# Side-chain requirements of a nanobody against a MarR-type helix-turn-helix protein

The target, an HTH marR-type domain-containing protein from Actinomycetes (possibly a single domain of it), had the sequence: MPLTARSDFAVLAALEEYGALSQADLGRRLGLDRNDVSGIVTRLQTGGHLDRQADPGDRRRNLVTINQAGRRYLEQIQRNADKAQAELLSSLDEDERRQLHALLVKVLEGHKPEPA

The starting binder, a nanobody (VHH), had the sequence: QVQLQESGGGVVGPGGSLRLACAFSGRTSDIYVSAWFRQTPGEERDFVAAINWNNGRASYGDFVEGRFTITRDNAKNTVNLQMNFLKPEDTADYYCAALLRRVGGDNRWYWGQGTQVTVSS

Here is the predicted structure of the unmutated complex.
Amino acid sequence: MPLTARSDFAVLAALEEYGALSQADLGRRLGLDRNDVSGIVTRLQTGGHLDRQADPGDRRRNLVTINQAGRRYLEQIQRNADKAQAELLSSLDEDERRQLHALLVKVLEGHKPEPA
Amino acid sequence: QVQLQESGGGVVGPGGSLRLACAFSGRTSDIYVSAWFRQTPGEERDFVAAINWNNGRASYGDFVEGRFTITRDNAKNTVNLQMNFLKPEDTADYYCAALLRRVGGDNRWYWGQGTQVTVSS
Repeated sequence: MPLTARSDFAVLAALEEYGALSQADLGRRLGLDRNDVSGIVTRLQTGGHLDRQADPGDRRRNLVTINQAGRRYLEQIQRNADKAQAELLSSLDEDERRQLHALLVKVLEGHKPEPA
Repeated sequence: QVQLQESGGGVVGPGGSLRLACAFSGRTSDIYVSAWFRQTPGEERDFVAAINWNNGRASYGDFVEGRFTITRDNAKNTVNLQMNFLKPEDTADYYCAALLRRVGGDNRWYWGQGTQVTVSS
């Protein structure tokens, strides 16, 4: 999956979940600084995948919503990711895939961040 | 075409509560987000709250600080804003808005007429 598709997915998925978010709220939820969020939103808007609300006021320019084209793109990214994963794991049988999953979960549990 | 009508505005003392309602009529099946905004004279509109009609998830402006709750009543085609612990700074015209999912058309917000909330000191 291209690197831009990962950030596109994260933004579009958040917008689908909440309906409308400010760019500041997107940044907080996704752990991205303001410039990164602005760049991603601009790319997705230019691609026709989301709308930036110029009205109902100047401060509301940062309010962002996903549109139907954006939902289709979100679905396409998910399908491509699923296909890529299936191809990556194609040499493993189903039991080996379950074992790999279990081992990865075990690794992640060992590296969970502790509360500050 | 969608019509929006706000109600529930009024005058309340500091610390008081009000419940705003927005009734939707017309082609409401295409609504996917509804929201509340507010405006004071000489200021631009502030985002107050939004709700996703598909899954009920809500988002809020930072100034809300947990004092307001947006909910949707599917059976009545209404959206409500419960406003608690009101402050003089909350005095404004409150506008209901809806964003419609439109095939082949521009995304656009439809607006109500507004309802005044006054929090007297």

Residues were numbered sequentially along each chain, without an antibody numbering scheme. Every structure and effect reported here came from computational prediction, and none was measured.

The modelled site included a helix end and loop spanning target Glu16 to Leu21, and a strand surface bearing target Asp51, Gln53, Leu63, Thr65 and Ile66. The binder's CDR2 met the first region largely through hydrogen bonds to the backbone. CDR3 and the framework residues Phe37 and Phe47 faced the strands, while CDR1 reached both regions. Each candidate carried one swap made on the running best, initially the starting design.

## The Gly19 loop and the neighbouring strands

The first candidate, Ala58→Leu in CDR2, was predicted to bind less strongly than the running best. Binder Ala58 had only grazed target Tyr18, and the leucine variant could not be placed reliably on the target. So marginal a contact did little to explain the loss.

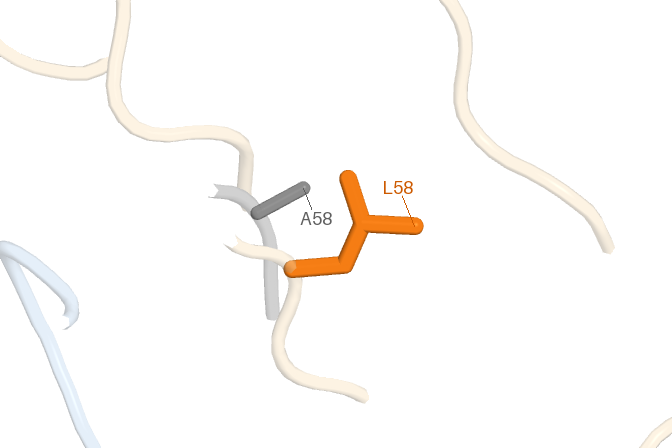
Ala58→Leu, with the old side chain in gray and the new in orange; target residues, blue in other close-ups, lie too far away to be drawn. In every panel, a dashed line is a polar contact in that particular model; only those that persist from model to model count as bonds in the text.

With Val33→Ala in CDR1, modelled binding underperformed the running best. The valine had rested against target Gly19, whereas the variant had no dependable binding mode. Glycine leaves its backbone exposed to close packing, and alanine was perhaps too short to reach it.

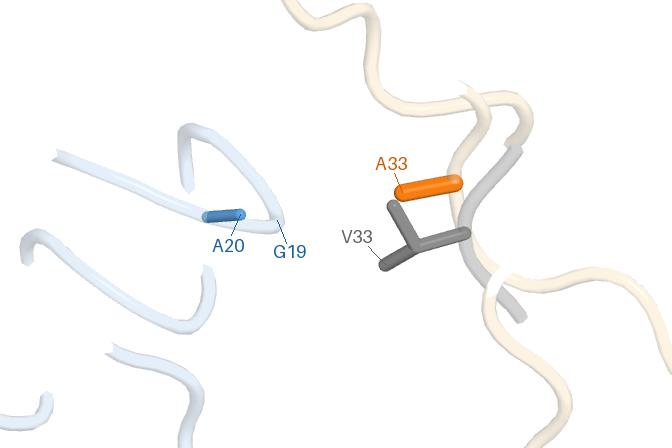
Val33→Ala beside target Gly19 and Ala20.

Ser59→Arg in CDR2 brought a large loss of predicted affinity. The serine had formed a hydrogen bond to the backbone of target Ala20, and no trustworthy complex emerged with arginine. Although arginine can donate hydrogen bonds, its length probably ruled out the same close approach.

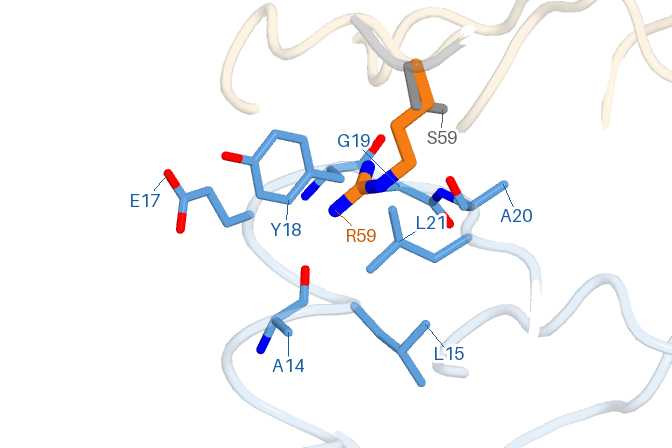
Ser59→Arg, overlaid on the earlier pose, with target Glu17 to Leu21.

The CDR3 variant Trp109→Tyr was expected to bind far worse. The tryptophan had lightly brushed target Gln53, Asp55, Leu63 and Thr65, and the tyrosine variant's position was uncertain. The broad indole may have covered this surface better than a single ring could, though such light contacts did not account for the size of the effect.

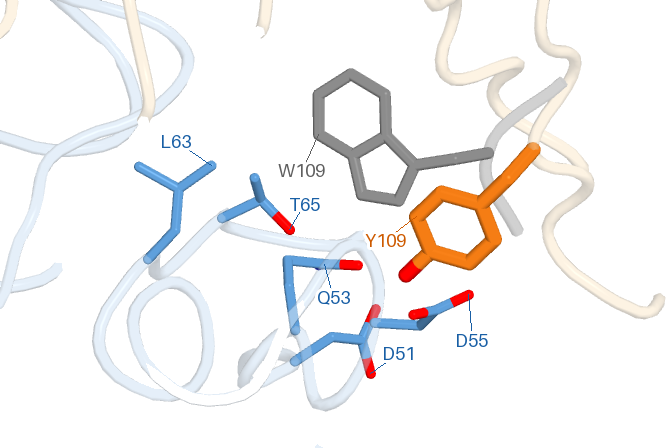
Trp109→Tyr, overlaid on the earlier pose, with target Gln53, Asp55, Leu63 and Thr65.

When Val33→Phe was assessed, it was computed to bind much less strongly than the running best. Valine's packing against target Gly19 gave way to an unresolved arrangement. Taken with the alanine result, this suggested a space that needed filling but could not hold an aromatic ring.

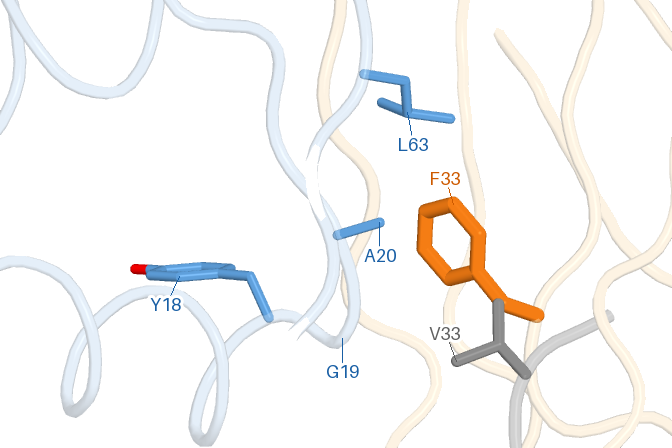
Val33→Phe among target Tyr18, Gly19, Ala20 and Leu63.

The predicted binding of Ser59→Leu fell short of the running best. Leucine had no hydroxyl to reproduce the bond to the target's Ala20 backbone, and the variant found no convincing placement. A hydrocarbon side chain there would plausibly leave a polar backbone group without a partner.

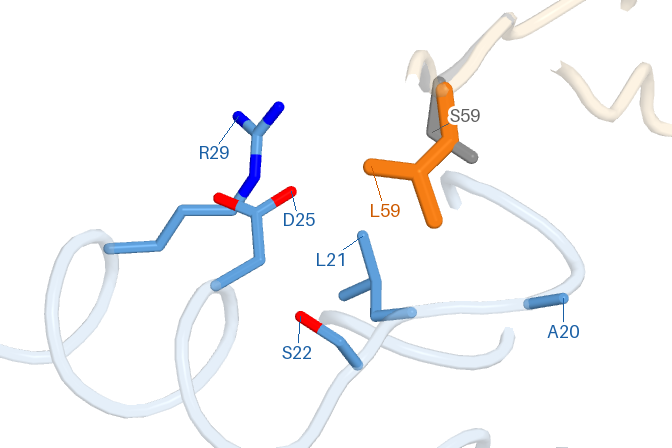
Ser59→Leu, overlaid on the earlier pose, with target Ala20, Leu21, Ser22 and Asp25.

Ser59→Tyr produced a steep drop in computed affinity. No reliable structure showed a replacement for serine's bond to target Ala20. Retaining a hydroxyl was evidently insufficient, presumably because tyrosine holds it at the far end of a bulky ring.

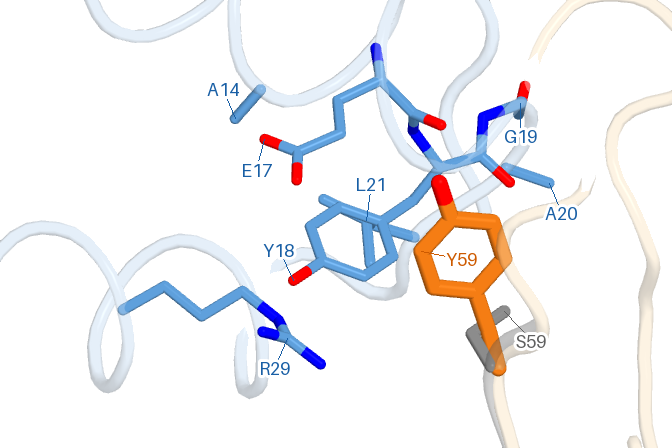
Ser59→Tyr, overlaid on the earlier pose, with target Glu17 to Leu21 and Arg29.

## CDR3 and CDR1

The CDR3 variant Val103→Thr was predicted to bind better, and it became the running best. Neither residue made a persistent contact with the target, so the contacts left the gain unexplained. Threonine keeps valine's branched shape while adding a hydroxyl, which may have suited the loop's conformation or its exposure to solvent.

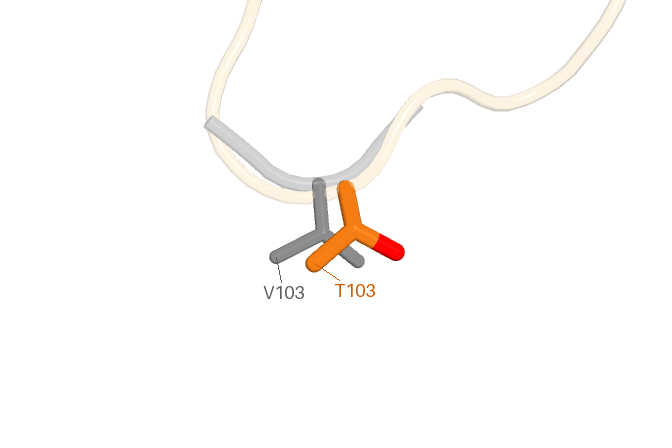
Val103→Thr, with no target residue near enough to be drawn.

Assessed on the Thr103 background, Tyr32→Leu in CDR1 was modelled to bind about as strongly as the running best and was not kept. Tyrosine had hydrogen-bonded to the backbone of target Ile66, whereas leucine made no lasting contact. Elsewhere, binder Asn107 lost its hydrogen bond to target Asp51, binder Glu44 approached the like-charged target Asp55, and binder Asn52 gained packing against target Tyr18. The tyrosine's bond therefore appeared dispensable, although the new packing may have offset its loss.

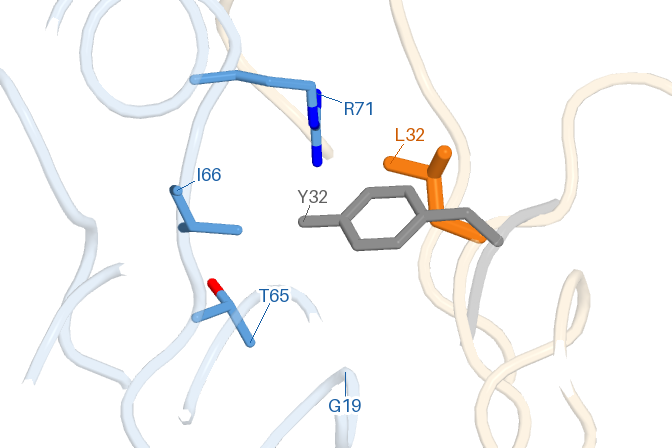
Tyr32→Leu with target Gly19, Thr65, Ile66 and Arg71.

Val33→Trp underperformed the running best by a wide margin in predicted binding. Where valine had fitted against target Gly19, tryptophan yielded no credible complex. This agreed with the tight size limit inferred from phenylalanine.

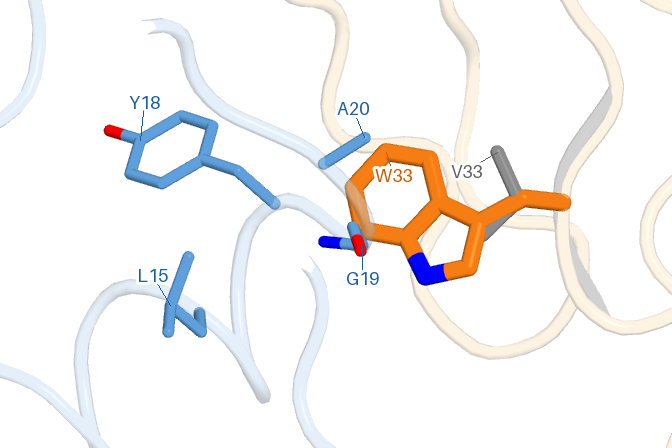
Val33→Trp, overlaid on the earlier pose, with target Leu15, Tyr18, Gly19 and Ala20.

Leu99→Phe in CDR3 led to a large loss of modelled affinity. Leucine had lain against target Thr65, and the variant's placement was left in doubt. Both side chains are hydrophobic, so the difficulty probably lay in fitting a larger, flat ring against the strand.

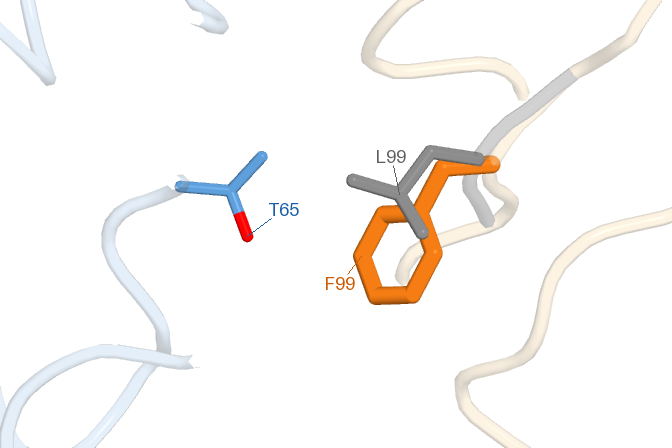
Leu99→Phe, overlaid on the earlier pose, with target Thr65.

## The target backbone and its acidic neighbours

The Ser59→Met variant was expected to bind much worse. Its side chain could not replicate serine's bond to target Ala20, and no well-defined complex was obtained. That even a flexible, unbranched chain fared poorly suggested a need for a short polar residue.

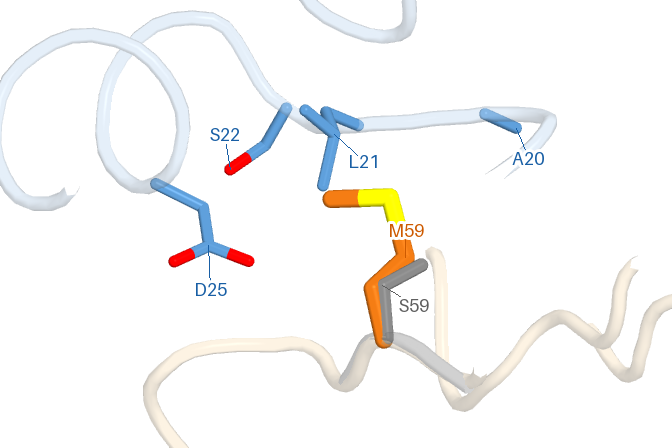
Ser59→Met, overlaid on the earlier pose, with target Ala20, Leu21, Ser22 and Asp25.

The CDR3 candidate Asn107→Leu was computed to bind far less strongly than the running best. Asparagine had hydrogen-bonded to both target Asp51 and the backbone of target Ile66, while the leucine variant could not be positioned with any assurance. The two residues are similar in size, which pointed to the missing amide as the likely cause.

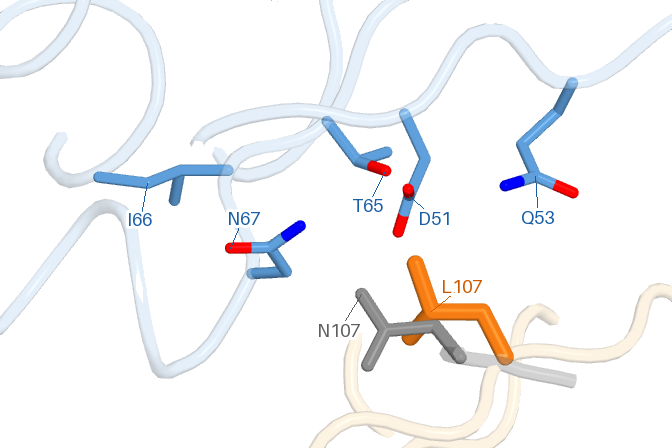
Asn107→Leu with target Asp51, Thr65, Ile66 and Asn67.

In predicted binding, Tyr32→Phe outperformed the running best and was carried forward alongside Thr103. Removing the hydroxyl ended the hydrogen bond to the target's Ile66 backbone, and the ring instead settled against target Gly19 and Ile66. Since leucine had made no such contacts and brought no gain, aromatic packing seemed to be the benefit. Binder Asn107 again lost its bond to target Asp51, implying that this bond alone did not explain the asparagine's importance.

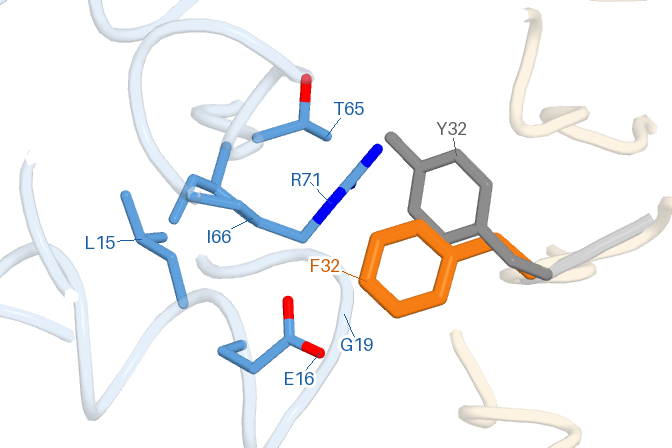
Tyr32→Phe with target Glu16, Gly19, Thr65 and Ile66.

Asp106→Pro in CDR3 gave a gain in predicted affinity and joined the running best. Aspartate had made no consistent target contact, and proline only skimmed target Asp51. However, neighbouring binder Asn107 recovered its hydrogen bond to that residue and added another through its own backbone, while binder Phe32 gained packing against target Glu16. Proline may have held the loop in a favourable shape, and removing a negative charge near target Asp51 may also have helped.

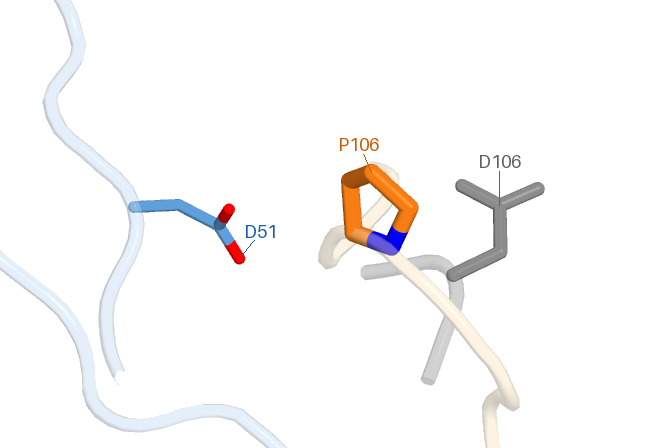
Asp106→Pro beside target Asp51.

The CDR2 variant Asn55→Asp was predicted to bind far worse and was discarded. Asparagine had hydrogen-bonded to the backbone of target Glu17, and the variant had no secure placement. Aspartate is almost identical in shape, but its side chain cannot donate a hydrogen bond, and its charge was probably unwelcome near target Glu16 and Glu17.

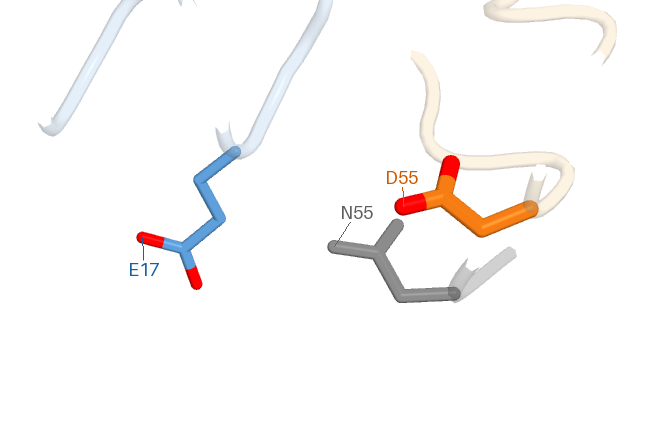
Asn55→Asp beside target Glu17.

## The interface as a whole

The best design combined Tyr32→Phe, Val103→Thr and Asp106→Pro, with the sequence: QVQLQESGGGVVGPGGSLRLACAFSGRTSDIFVSAWFRQTPGEERDFVAAINWNNGRASYGDFVEGRFTITRDNAKNTVNLQMNFLKPEDTADYYCAALLRRTGGPNRWYWGQGTQVTVSS

It was predicted to bind far better than the starting design, although confidence in its modelled interface was only moderate.

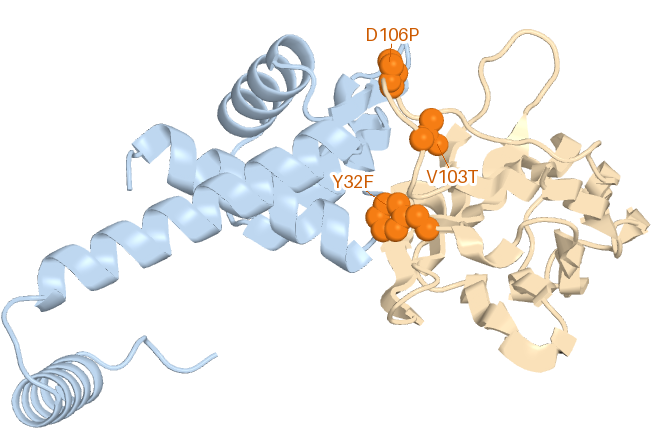
The final complex, with the target in pale blue, the binder in pale orange, and binder Phe32, Thr103 and Pro106 as orange spheres.

Along target Glu16 to Ala20, the predictions favoured compact side chains able to approach the backbone. Binder Asn55 and Ser59 supplied hydrogen bonds, Val33 offered a suitably sized hydrophobic group, and the Phe32 ring bridged this region and target Ile66. Binder Asn52 also bonded to this backbone, and binder Arg57 and Asp62 formed salt bridges with target Glu17 and Arg28 respectively, but these three positions were never varied.

On the strands, the predictions favoured an aliphatic binder Leu99 against target Thr65, the broad ring of Trp109 against target Leu63, and the amide of Asn107 among target Asp51, Thr65 and Ile66. The untested binder Phe37 and Phe47 added packing on target Leu63. Within CDR3, proline at 106 and threonine at 103 were preferred despite little or no direct contact.

The binder changes to avoid, on this computed evidence, were shrinking Val33, adding bulk at 33, 58, 59 or 99, reducing the ring at 109, and exchanging an amide for an acid at 55 or a hydrocarbon at 107.